Student: The target is the GSKIP domain-containing protein from Coemansia: MAGFTNGKDVEHEFALELQEHQYGIRSFTTPKVLRGQQHALQVESQLTLLDDVVVQVELDKRGYTMTSTSAAHLATYLNQPFEALTSLLLAISPEFQQAMHKNLQSKLAALARSQGEPSASDPSN

The starting minibinder is: SKNKTKEEIKEEKKEELVKTFEEHLPELEPLFKLVEEKQGKEIADKIKSKYTKAYLDVYNVIEKN

Co-folded model of the target and the binder:
Amino acid sequence: MAGFTNGKDVEHEFALELQEHQYGIRSFTTPKVLRGQQHALQVESQLTLLDDVVVQVELDKRGYTMTSTSAAHLATYLNQPFEALTSLLLAISPEFQQAMHKNLQSKLAALARSQGEPSASDPSN
Amino acid sequence: SKNKTKEEIKEEKKEELVKTFEEHLPELEPLFKLVEEKQGKEIADKIKSKYTKAYLDVYNVIEKN
Repeated sequence: MAGFTNGKDVEHEFALELQEHQYGIRSFTTPKVLRGQQHALQVESQLTLLDDVVVQVELDKRGYTMTSTSAAHLATYLNQPFEALTSLLLAISPEFQQAMHKNLQSKLAALARSQGEPSASDPSN
Repeated sequence: SKNKTKEEIKEEKKEELVKTFEEHLPELEPLFKLVEEKQGKEIADKIKSKYTKAYLDVYNVIEKN
């Protein structure tokens, strides 16, 4: 456990998670610490989902929380923290769910073909 | 006039989540088994755990709602 608890570390972690899920997101903004929230260490990003719904997502110590959405049917998930970005995306995006399934199939198939000999080069988690 | 309560919407969301998980799982299970054979149980279990935990997390959020 590294002692990185500043906003730059949280921005970096959010960015890595967004990149890891980019196969199932149309686009996202660079994560930035919320203005005026320095004590809470909250980082935000705006995501455009594969169906063009736009959401605001915040990362803090409680996890990933959608704080606004352009789609009324997602209102039930507003301000509900999820432990992982994967879980939030599964809840709000059926298109992400399909993309994740295909991505997982491809990763597993590649690992099955590796014959137990991969060295330092791993697929992303 | 409003036929669906919040509780009925929650149950529908849970049922849809479980149905989708169960539709995808048969396609993935043979691949998990092959990865276990080729890469070891720890690698296969780690990937499977991340996958199943993501669905469990959604289920728990729906329950709390």

Tutor: Every structure and binding outcome here is a computer prediction, not a measurement.

Student: Round one swaps I43T+D57E into the binder. What happens?

Tutor: The pair is predicted to improve binding and becomes the baseline. On the binder's second helix, D57 hydrogen-bonds to target S87 but sits near the like-charged E83. The longer E57 keeps that bond, rests against target F82 and E83, and bonds to the backbone of E83 and A84. Binder position 43 makes no lasting contact, so E57 is the likelier cause, although binder H24 and E27 lose hydrogen bonds.

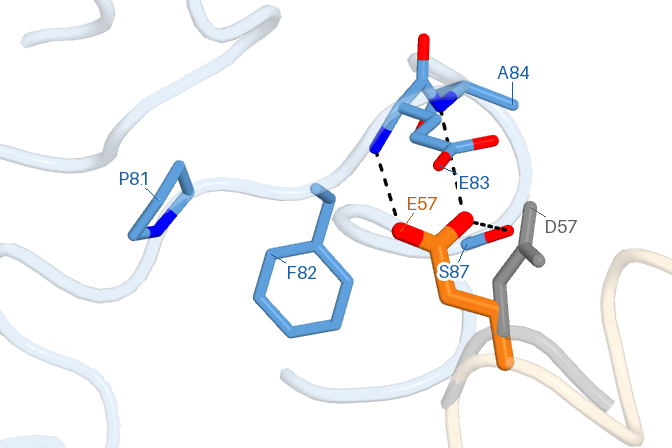
D57E beside target F82, E83, A84 and S87, with the old side chain gray, the new one orange and the target blue. Dashes in these pictures mark polar contacts in a single prediction; the text follows the consensus of the predictions, so the two can differ.

Student: What about L34F+I47V?

Tutor: It is far inferior by the score. Binder I47 leans on target L108, whereas the shorter valine only grazes L104 and L108, probably loosening the hydrophobic fit. Binder position 34 just brushes target A112 either way.

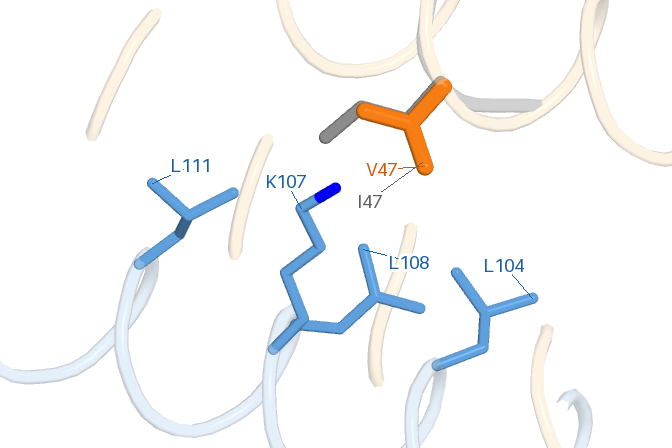
I47V near target L104 and L108.

Student: And F32R+Y51K+E57L?

Tutor: Predicted binding is severely impaired, with no reliable placement on the target. Binder F32 and Y51 cover target L108, M100 and L104, a greasy surface ill suited to charges. Leucine also cannot supply E57's side-chain hydrogen bonds.

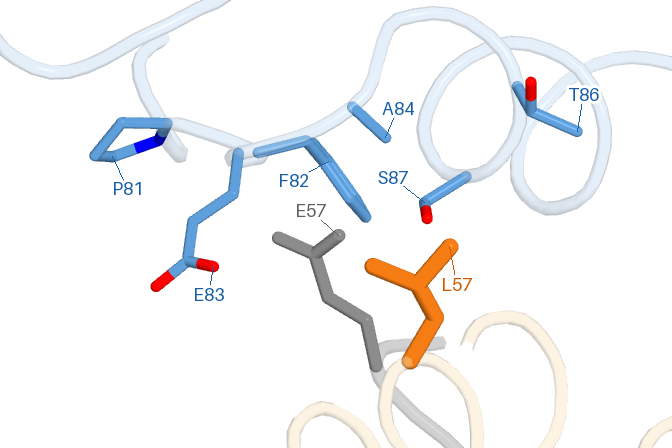
E57L overlaid on the earlier pose, by target F82, E83 and S87.

Student: How does L17V+E57D fare?

Tutor: It is inferior to the baseline by the score. Binder D57 keeps glutamate's contacts here, but like-charge repulsion with target E83 may return. Binder V17 also loses leucine's faint touch on target Q97, so either swap could matter.

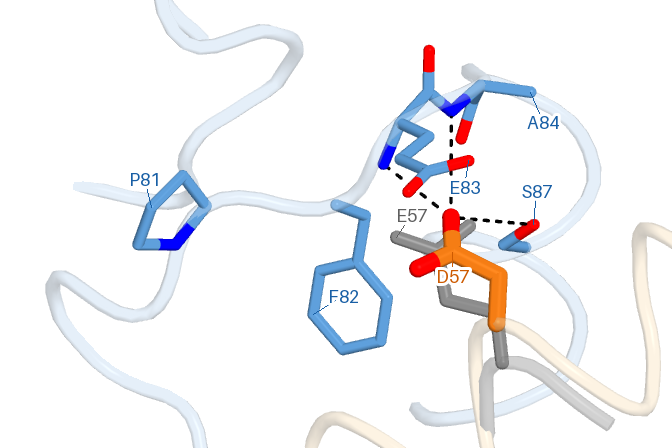
E57D beside target E83, A84 and S87.

Student: What does L17K+V35I do?

Tutor: It is predicted to impair binding greatly. On the binder's first helix, V35 nestles among target L108, L111 and A112, while isoleucine retains only L108. The pose shifts, and binder Q39 loses its bond to the target's L111 backbone. Extra bulk may be responsible, though binder K17, now skimming target Y77, could contribute.

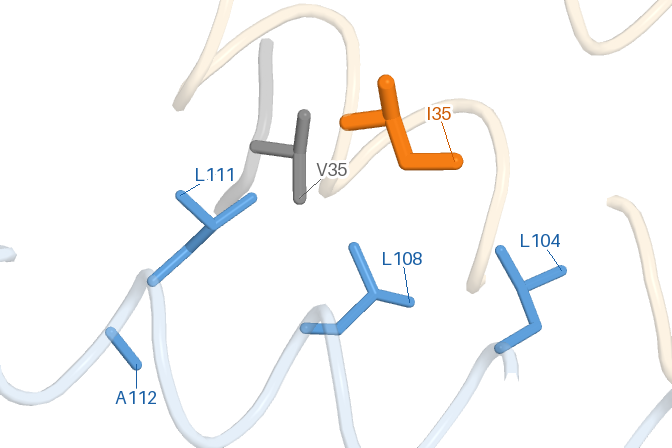
V35I among target L108, L111 and A112.

Student: Next is F32M+V58L+K64Y.

Tutor: By the score, that is much inferior. Binder M32 still meets target L108, and position 64 has no stable partner. Binder V58 fits against target S87, L90 and A91; leucine trades S87 for F82, perhaps because it is too large for that spot.

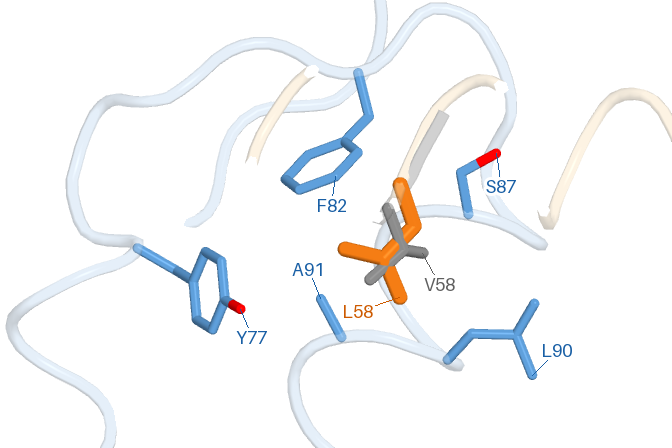
V58L near target F82, S87, L90 and A91.

Student: And Y55G+V61I+K64R?

Tutor: Predicted binding is heavily impaired. Glycine removes the binder ring lying on target L90 and may destabilize the second helix. Binder I61 keeps target F82 but loses Y77 and Q80, while R64 finds no regular partner.

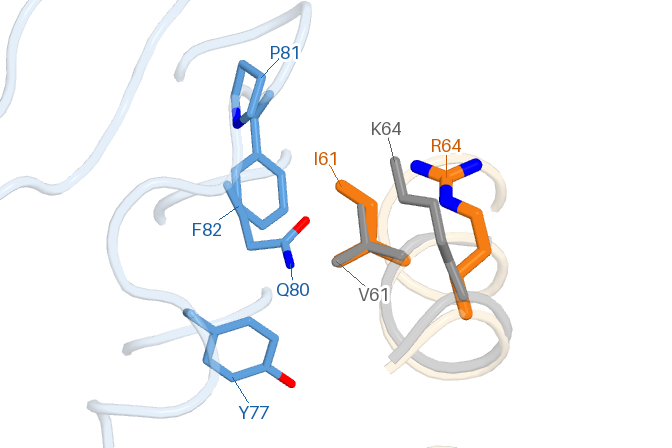
V61I and K64R near target Y77, Q80 and F82.

Student: What comes of P26S+L34A+Y51F?

Tutor: This one is superior by the score and becomes the baseline, retaining I43T+D57E. Binder F51 covers target M100 and L104 as tyrosine does, and shedding the hydroxyl may suit those nonpolar neighbors. Binder A34 still grazes target A112, and S26 makes no lasting contact, though replacing proline could steady the first helix. The contacts don't reveal which swap helps.

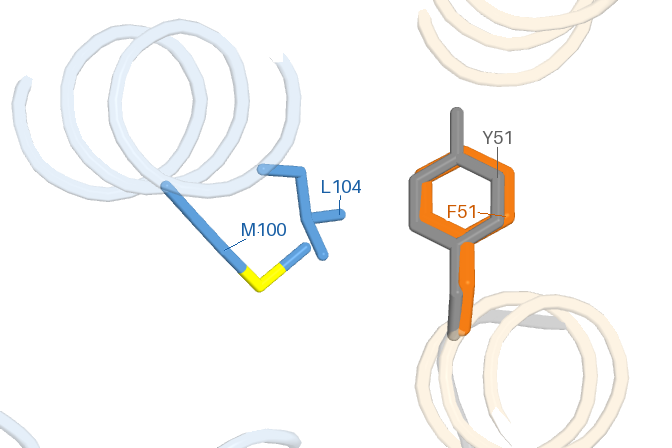
Y51F against target M100 and L104.

Student: How about L17A+H24F+V35L?

Tutor: It is predicted to impair binding sharply. Binder F24 meets target L104 in place of histidine's partner H101, and A17 loses its light contact with Q97. Binder L35 holds only target L111, and I47 comes off L108. Again, a larger residue at 35 may fit poorly.

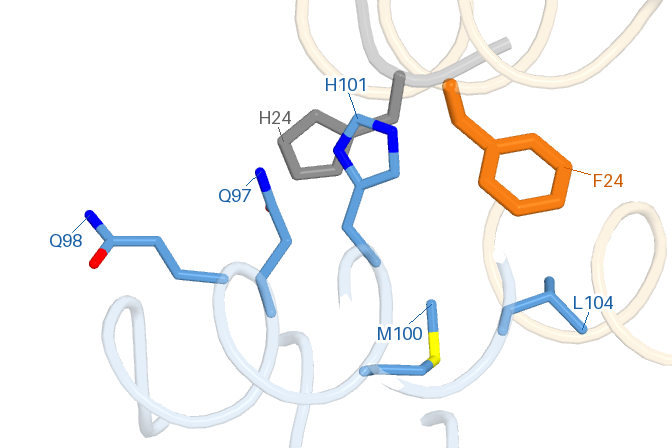
H24F near target H101 and L104.

Student: And F51V+V61I?

Tutor: The score is essentially unchanged, so the baseline stays. Binder V51 keeps target L104 while losing M100, I61 keeps Y77 and F82, and Q39 gains a hydrogen bond to target S114. Since isoleucine is tolerated here, Y55G looks the stronger suspect in round seven.

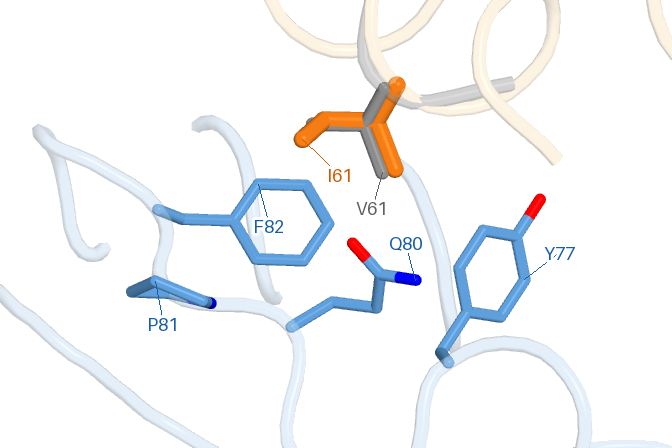
V61I beside target Y77 and F82.

Student: What happens with E27L+A34S+V58L?

Tutor: The result is far inferior by the score, and no dependable complex emerges. Leucine cannot make binder E27's hydrogen bond to target H101, and L58 may crowd the space by target S87, L90 and A91. Binder position 34 is peripheral in the baseline.

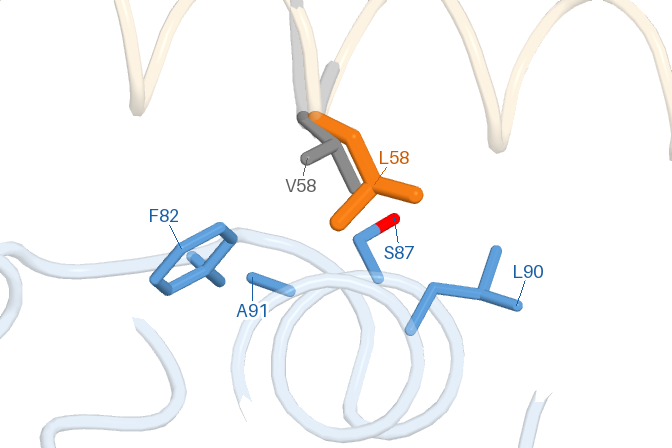
V58L laid onto the earlier pose, near target S87, L90 and A91.

Student: Then F51L+T52V+Y55F?

Tutor: Binding is predicted to be badly impaired, and the pose is uncertain. The swaps look mild: binder 51 and 55 stay hydrophobic for target M100, L104 and L90, and T52 has no steady partner. The baseline contacts don't explain this.

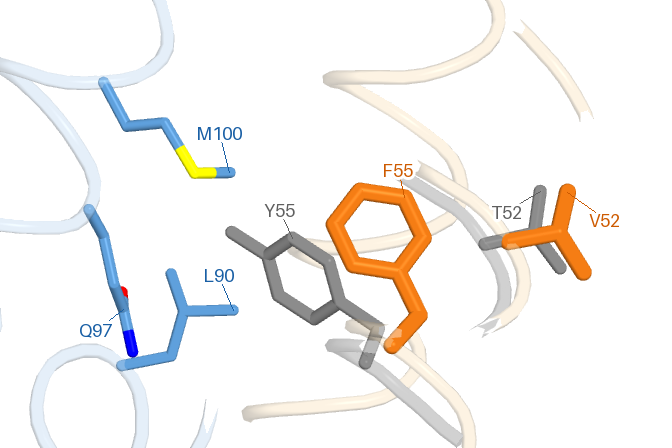
T52V and Y55F overlaid on the earlier pose, near target L90, Q97 and M100.

Student: What about F32N+V61L+N65T?

Tutor: It scores as greatly inferior, without a trustworthy pose. Polar asparagine seems a poor replacement for binder F32 on target L108. The other swaps may disturb the binder's tail, where V61 meets target Y77 and F82, and N65 hydrogen-bonds to T76.

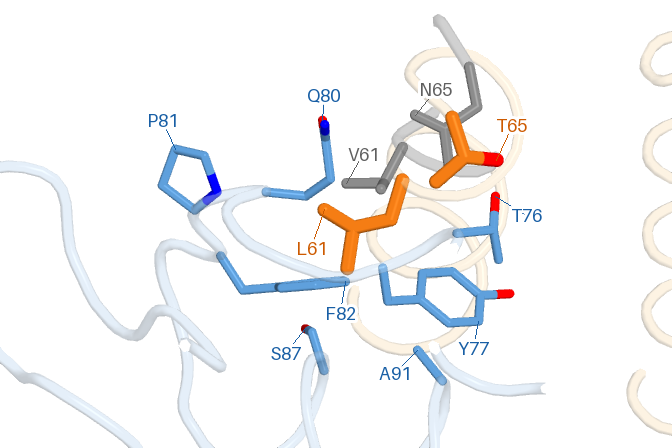
V61L and N65T placed on the earlier pose, by target T76, Y77 and F82.

Student: And L17N+L28H+L31W?

Tutor: Predicted binding is strongly impaired, leaving the placement unresolved. Binder L28 lies against target H101, L104, Q105 and L108, and binder L31 against Q105, L108 and A109. Polar histidine and bulky tryptophan plausibly spoil that fit, though L17N's share is unknown.

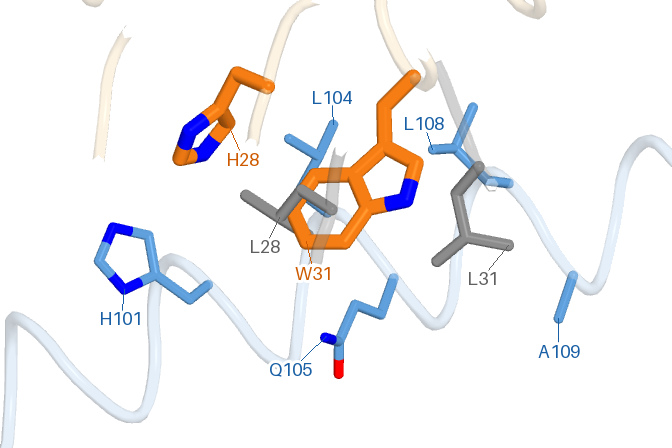
L31W and L28H near target L104, Q105 and L108.

Student: How does L28F+F32H do?

Tutor: It too is far inferior by the score, with no convincing bound arrangement. Both binder positions touch target L108 in the baseline. Phenylalanine may overfill the space at 28, while histidine makes 32 more polar.

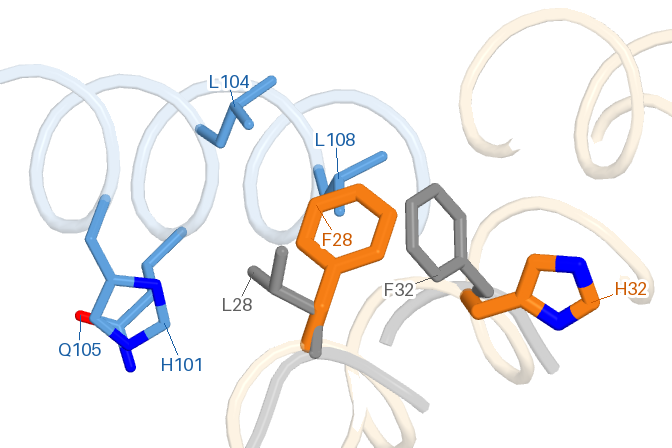
L28F and F32H overlaid on the earlier pose, by target L104 and L108.

Student: What of F32M+E57K+V58A?

Tutor: Predicted binding is about level, and the baseline stands. Binder M32 keeps target L108, and K57 exchanges glutamate's hydrogen bonds for a salt bridge to target E83. That may offset losses, as binder A58 retains only target S87 and N65 stops bonding to T76. Methionine's acceptance here also points toward V58L in round six.

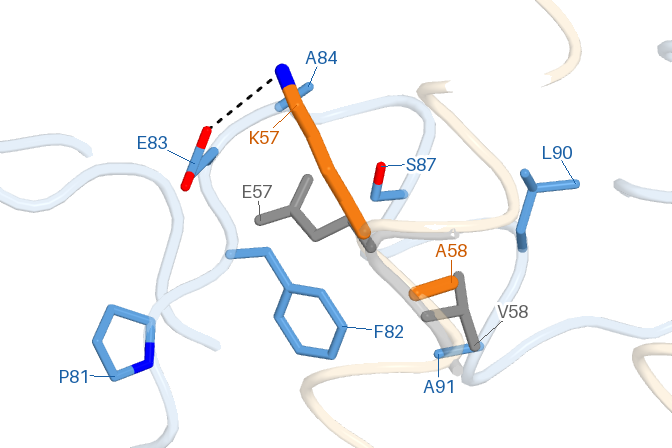
E57K and V58A near target E83, S87 and L90.

Student: And H24Y+L28V+V58I?

Tutor: These are predicted to impair binding drastically, and no credible pose remains. Tyrosine enlarges the binder residue facing target H101, valine shortens the one reaching L104 and L108, and isoleucine adds bulk by S87 and A91. Any of them could be responsible.

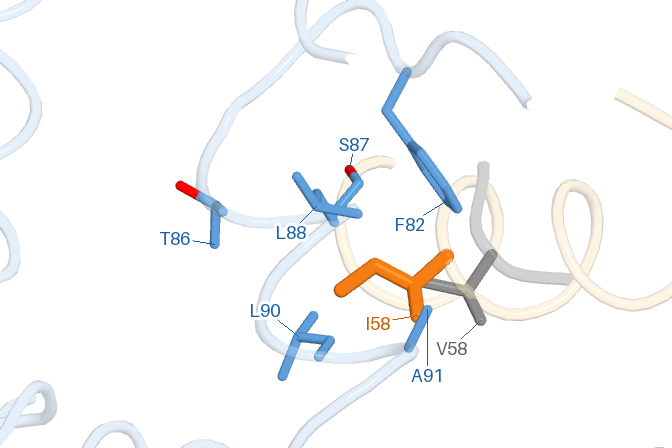
V58I laid onto the earlier pose, near target S87, L90 and A91.

Student: What does L28I+V61A give?

Tutor: It is inferior by the score. Binder I28 keeps target L104, Q105 and L108 but misses H101. Binder A61 keeps target F82 and gains a backbone bond with Q80, yet loses Y77. Reduced packing at either site may explain the decline.

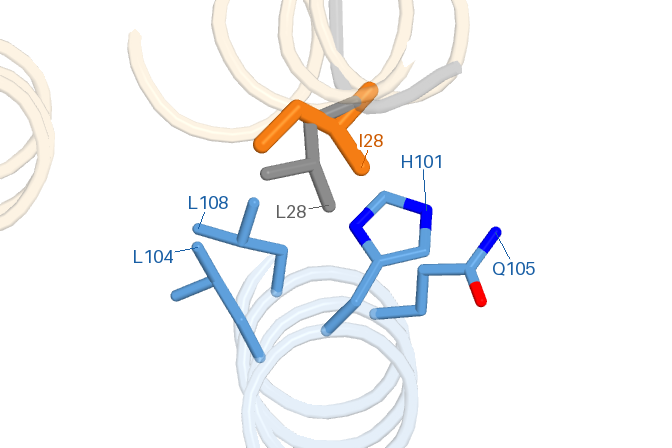
L28I among target H101, L104, Q105 and L108.

Student: Which design is best overall?

Tutor: The round-eight baseline, carrying P26S+L34A+I43T+Y51F+D57E, is far superior to the start by the score and has a confidently predicted interface. Its sequence is: SKNKTKEEIKEEKKEELVKTFEEHLSELEPLFKAVEEKQGKETADKIKSKFTKAYLEVYNVIEKN

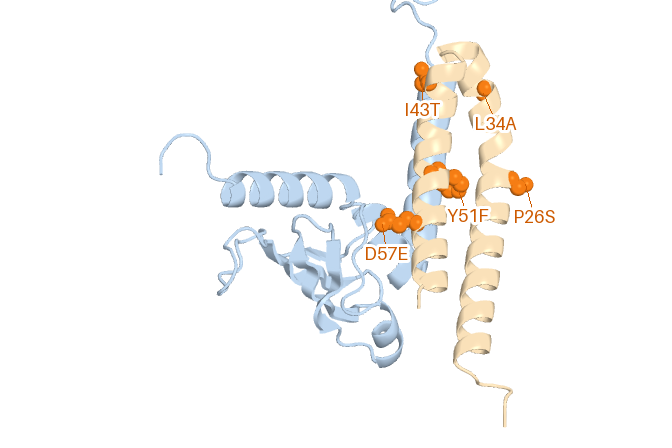
The final complex, with the target pale blue, the binder pale orange and side chains changed from the start as orange spheres.

Student: So what does this target want from a binder?

Tutor: The predictions favor closely fitted hydrophobic side chains along the target's stretch from M100 to A112: binder L28, L31, V35 and I47, phenylalanine or perhaps methionine at 32, and phenylalanine at 51, where valine also appears tolerable. Binder Y55 and a small residue at 58 suit the patch around target L90, with valine or isoleucine at 61 against Y77 and F82.

Around these, they favor polar partners: binder H24 and E27 at target H101, Q39 at the L111 backbone, and N65 at T76. Binder 57 suits glutamate bonding to target S87 and the nearby backbone, or possibly lysine pairing with E83.

They disfavor extra bulk at binder 35 and 58, replacing L28, shortening I47, polar or charged residues at 32, glycine at 55 and aspartate at 57. Because every round combines swaps, each single-position preference remains an inference.